# An antibody Fv at the surface of a DUF1971 domain

## The starting interface

The starting design was an antibody Fv set against a DUF1971 domain-containing protein from Alphaproteobacteria. Nothing here rests on binding measurements: every structure and effect is a prediction.

Target: MSDPDIQVSRAQPYRSTPIFDENSLPVALRERHDTKPGVWGLIRVLEGRLKLTILDPLYEAILEPDRPGVVIPQQPHFVTPIGAMKMQVDFYKEPPSTEP

Starting design: VH: QVQLQESGPGLVKPSETLSLTCSVSGASISDDYWIWIRQPAGKGLEWIGRFGSPDNIKYNPSLRSRVTMSVDTSKNQFSLKLTSVTAADTAVYYCARSEDPDQGTMIADYWGQGTLVTVSS VL: DIQMTQSPATLSASVGDRVSITCRASQSVGGMLAWYQQKPGKAPKLLIYKASTLQSGVPSRFSGSGSGSEFTLTISSLQPDDFAIYYCQQNWDAPYTFGQGTKVEIK

HC and LC mark the binder's heavy and light chains, each numbered sequentially. The heavy chain met a charged target loop, with salt bridges from HC D32 to K36 and from HC K58 to E31, while HC P101 lay against target R15 and HC Q103 against target H33. The light chain covered a less polar stretch. LC K50 rested on target P18, LC M32 on F20 and P26, LC W92 on S24 through V27, and LC D93 on V27. Each variant was built on the incumbent, the best design up to that point, and compared with it.

## CDR-H1 and CDR-H2 beside the target's charged loop

HC N56P replaced a CDR-H2 asparagine that grazed target D34. Predicted binding was far weaker, and no reliable pose emerged. Proline restricts the backbone and lacks an amide hydrogen, so it may have disturbed a loop shape that asparagine allowed.

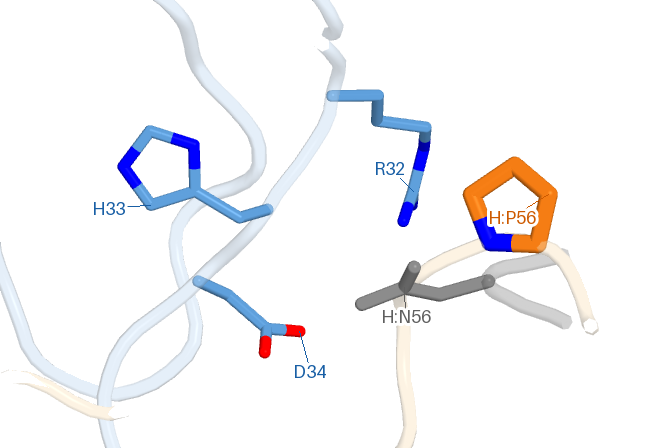
HC N56P overlaid on the earlier pose near target R32, H33 and D34, with the old side chain gray, the new one orange and target residues blue. Throughout, dashed lines are the polar contacts of just the one model drawn; a bond that most other predictions lack is treated as absent in the text.

HC D31K reversed the charge of a CDR-H1 residue in light contact with target K36 and P37. The variant came out far behind in the prediction and could not be placed with confidence. A lysine beside target K36 plausibly turned attraction into repulsion.

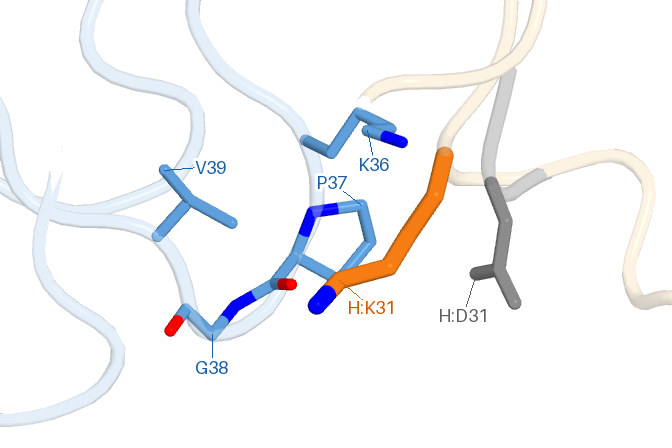
HC D31K overlaid on the earlier pose, with target K36, P37, G38 and V39.

HC S53K lengthened a CDR-H2 residue that had no consistent contact with the target. Predicted affinity was essentially unchanged, and the starting design stayed. The lysine formed a salt bridge with target D34, and another appeared between HC D100 and target R15. Exposed ion pairs may repay little more than the cost of shedding water and immobilizing long side chains.

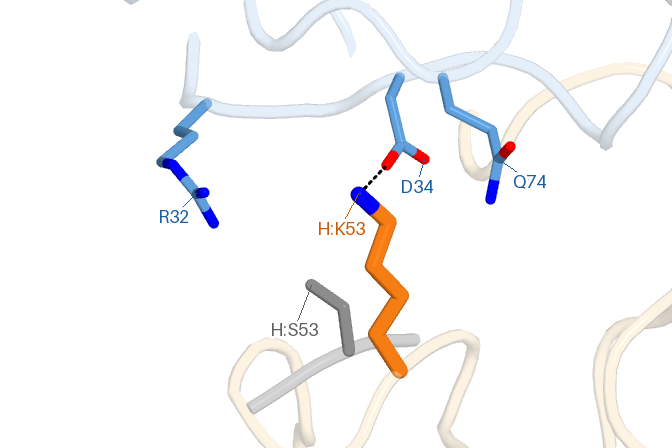
HC S53K with target R32, D34 and Q74.

HC N56K put a positive charge where the asparagine skimmed target D34. This was predicted to diminish binding, and the pose was uncertain. The nearby acid was evidently not enough to favor lysine. Together with the proline result, this suggested that asparagine's compact shape or backbone preferences mattered here.

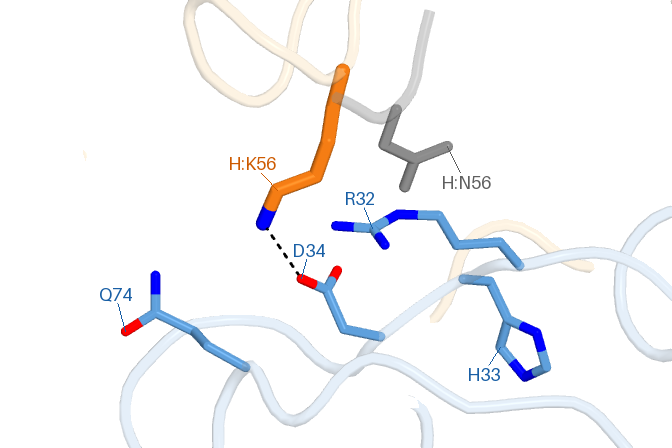
HC N56K with target R32, H33, D34 and Q74.

## CDR-H1 and the two CDR3 loops

HC D31W + HC D102K replaced two aspartates, the first at the edge of target K36 and P37, the second in CDR-H3 brushing target T17, L29 and F91. The variant was expected to be a much weaker binder and had no dependable pose. Losing two acids and adding a base may have been costly near target R15 and K36, though the mutations could not be judged separately.

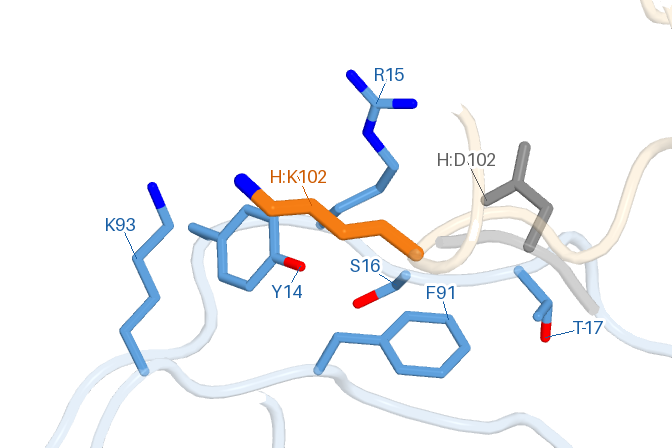
HC D102K overlaid on the earlier pose, with target Y14, R15, S16, T17, F91 and K93.

LC W92F trimmed the CDR-L3 aromatic that lay across target S24, L25, P26 and V27 and shared a main-chain hydrogen bond with V27. Predicted binding was much stronger, and this variant became the incumbent. Phenylalanine kept the same partners and the same hydrogen bond, so the contacts did not explain the gain. Its smaller, wholly nonpolar ring may have sat more comfortably against the proline and valine.

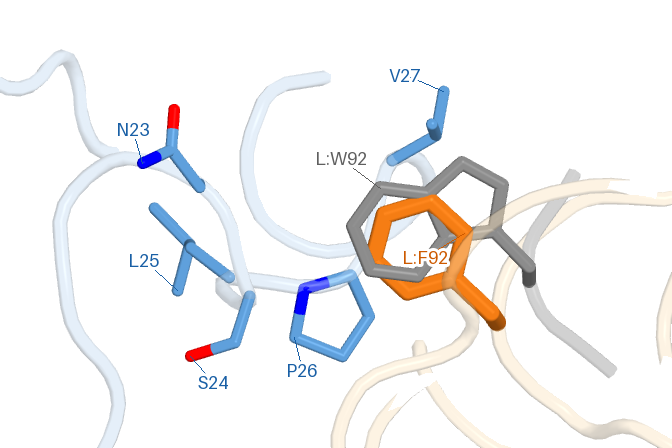
LC W92F with target N23, S24, L25, P26 and V27.

HC D31A + HC D102R again changed both aspartates. HC D31 still lay at the fringe of target K36 and P37, while HC D102 now rested against target T35 and F91. Predicted affinity was far lower, with no trustworthy pose. Alanine added neither bulk nor positive charge, so the loss of the acid at HC 31, the arginine at HC 102, or both may have been responsible.

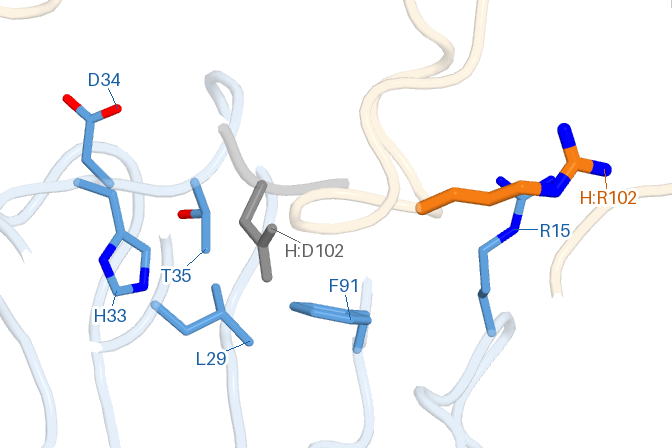
HC D102R overlaid on the earlier pose, with target R15, L29, H33, D34, T35 and F91.

HC Y33R + LC N91G changed both chains. The CDR-H1 tyrosine had leaned on target K36 and hydrogen-bonded to the backbone of D34 and K36, while the CDR-L3 asparagine only grazed target P26. The pair came out ahead in the prediction, and both mutations joined LC W92F in the incumbent.

The arginine kept the packing against target K36 and the bond to the D34 backbone, and added a salt bridge with D34. The glycine remained in marginal contact with target P26. Arginine suits such a spot because its long stem can pack while its tip pairs with an acid, but glycine could also have relaxed CDR-L3. Neither was tested alone.

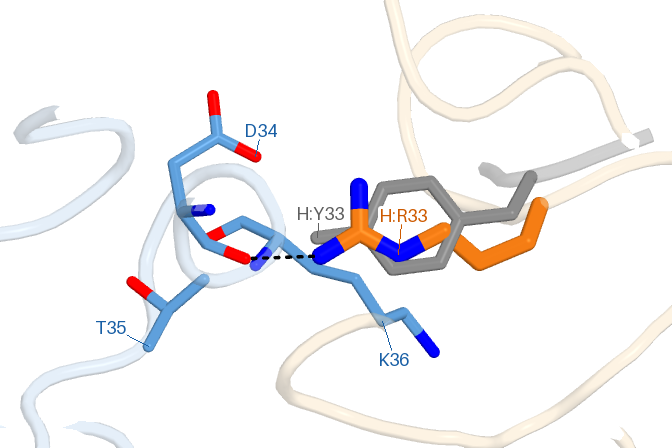
HC Y33R with target D34, T35 and K36.

## The heavy-chain loops around target D34 and K36

HC D32E + HC G52A lengthened the acid paired with target K36 and added a methyl group at a CDR-H2 position with no lasting target contact. The prediction was about level, so neither was kept. Glutamate preserved the salt bridge, alanine found no partner, and HC E99 came to lie against target R15. The conserved charge probably left the main interaction intact.

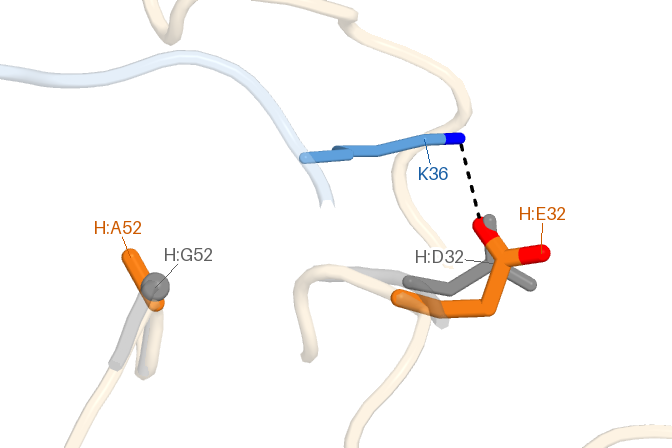
HC D32E + HC G52A with target K36.

HC T105M altered a CDR-H3 residue that did not consistently reach the target. The variant was expected to be a weaker binder. Methionine made no stable contact either, so the interface offered no explanation. The branched, polar threonine may have helped support the loop.

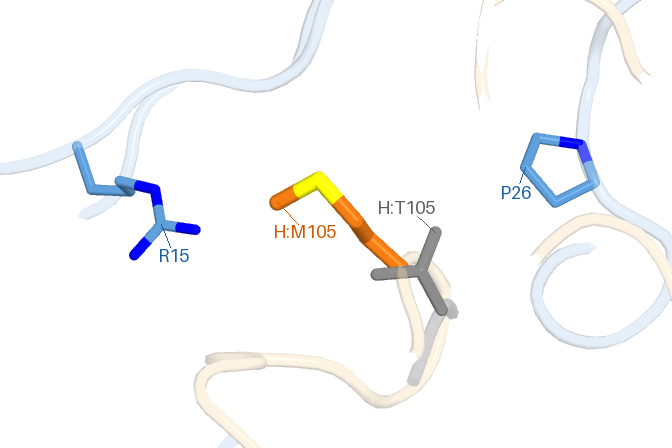
HC T105M with target R15 and P26.

HC Q103S shortened a CDR-H3 glutamine that by now hydrogen-bonded to target D34. Predicted binding hardly moved, and the glutamine stayed. The serine bonded to both the side chain and the backbone of D34, including a link between the two main chains. Either polar residue seemed adequate, perhaps because the new bonds merely replaced bonds to water.

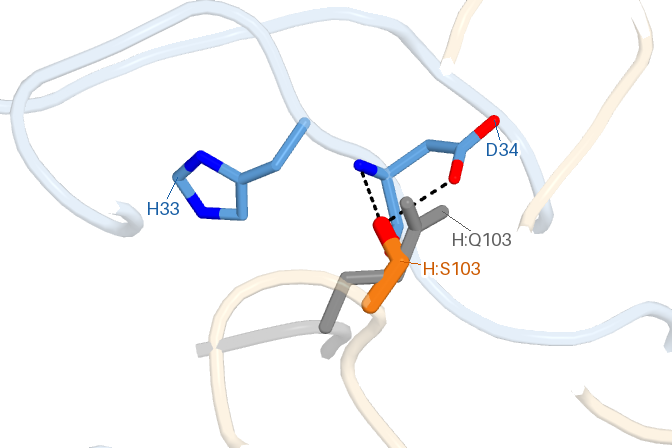
HC Q103S with target H33 and D34.

HC D32E, this time alone, extended the partner of target K36 by a methylene group. Predicted affinity was about the same, and the incumbent stood. The salt bridge persisted, suggesting that the flexible lysine could accommodate either acid and that HC G52A had also been roughly neutral.

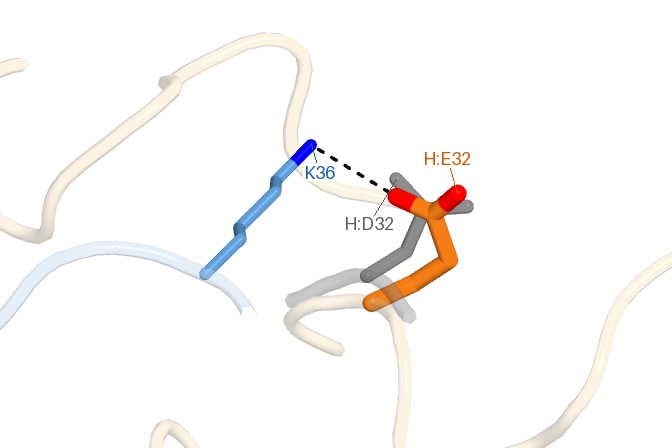
HC D32E with target K36.

HC D32Y + HC D102T removed the acid bridging to target K36 and the one then nestled against target L29 and F91. This was predicted to diminish binding sharply, and the Fv adopted a different pose. The tyrosine had no regular partner, and the threonine only skimmed target K51 and T80. The acids may have helped hold the original orientation, though their separate roles remained unresolved.

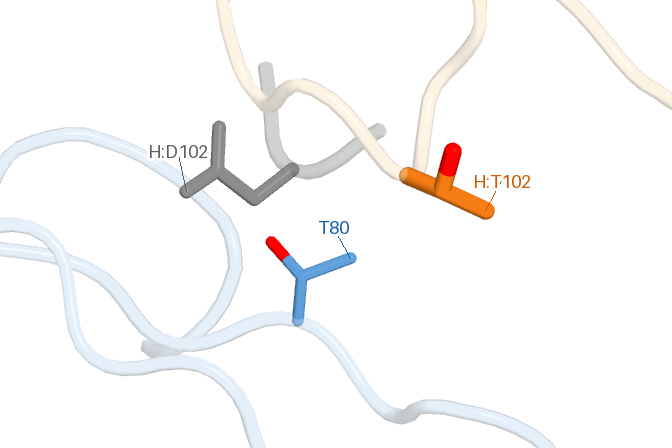
HC D102T with target T80, the earlier binder overlaid on the new pose.

## CDR-L3 and the flanks of the heavy-chain site

HC N56R + LC F92L changed the asparagine lightly touching target R32, H33 and D34, along with the ring covering target S24 through V27 and its residue's main-chain link to V27. The variant fell far behind in the prediction and gave no credible pose. Leucine may have lost the ring's flat packing surface. However, the other replacements of HC N56 had also fared poorly, so arginine alone could have accounted for the drop.

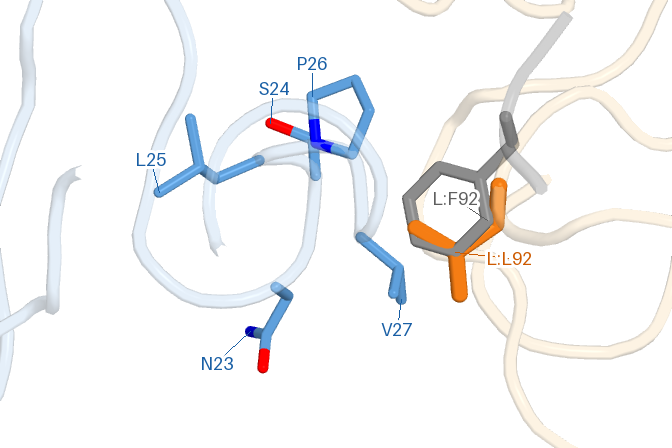
LC F92L with target N23, S24, L25, P26 and V27.

HC I29V shortened a CDR-H1 residue with no sustained target contact. Predicted binding was much as before, and the mutation was not retained. Valine also stayed clear of the target and probably filled a similar hydrophobic role within the antibody.

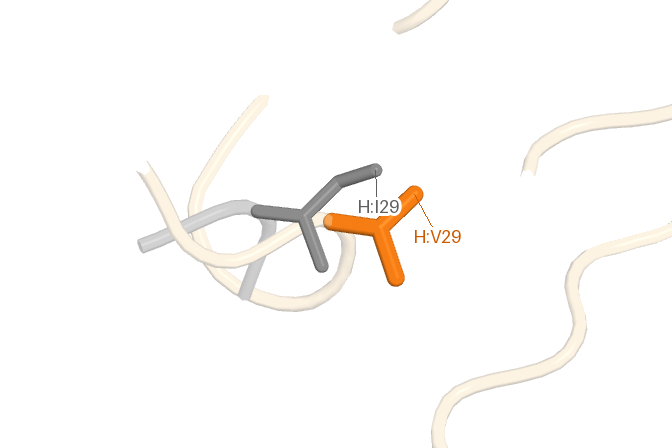
HC I29V, with no target residue near enough to be drawn.

HC S98D placed an acid at the base of CDR-H3, where serine had made glancing contact with target K36. It was predicted to boost binding and was carried forward. The residue now hydrogen-bonded to K36 through its own backbone, with no salt bridge. The aspartate may have adjusted the loop or made the surroundings more attractive to the lysine. The gain came even though LC K50 now sat close to the like-charged target R15.

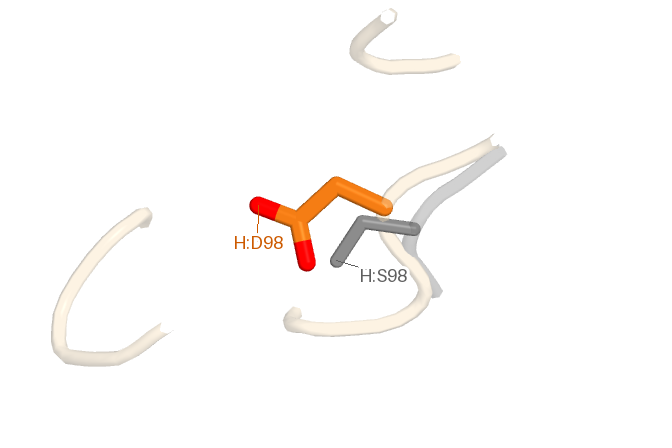
HC S98D, with no target residue near enough to be drawn.

## The resulting complex

The best design carried HC Y33R + HC S98D + LC N91G + LC W92F. Its predicted binding was far stronger than that of the starting design, and its interface was modelled with confidence.

Final design: VH: QVQLQESGPGLVKPSETLSLTCSVSGASISDDRWIWIRQPAGKGLEWIGRFGSPDNIKYNPSLRSRVTMSVDTSKNQFSLKLTSVTAADTAVYYCARDEDPDQGTMIADYWGQGTLVTVSS VL: DIQMTQSPATLSASVGDRVSITCRASQSVGGMLAWYQQKPGKAPKLLIYKASTLQSGVPSRFSGSGSGSEFTLTISSLQPDDFAIYYCQQGFDAPYTFGQGTKVEIK

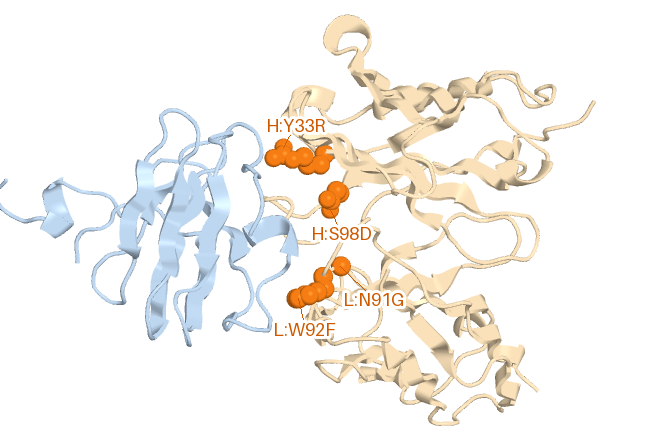
The whole final complex, with the target pale blue, the binder pale orange and side chains that differ from the start as orange spheres.

## What the target wants from a binder

The predictions favored a compact aromatic at LC 92, with phenylalanine against target S24, P26 and V27 and its backbone bonded to V27. LC M32 extended this nonpolar contact over target P18, F20 and P26.

On the heavy chain, they favored acids around target K36 and R15. Either aspartate or glutamate served at HC 32, and aspartate was preferred to serine at HC 98. HC E99 paired with R15, and the CDR-H3 backbone at HC 98, 99 and 101 bonded to K36. Positive charge fitted where it met a target acid, as with HC K58 at E31 and HC R33 at D34, although the arginine was assessed only alongside LC G91. HC 103 accepted either glutamine or serine as a polar partner for D34.

The predictions argued against replacing HC D31 or HC N56, despite their slight contacts, and against methionine at HC 105. They also favored keeping HC D102, which ended up against target H33, T35 and F91, though it was only ever changed together with another acid. Extra salt bridges or hydrogen bonds, as with HC S53K and HC Q103S, did not by themselves raise predicted affinity.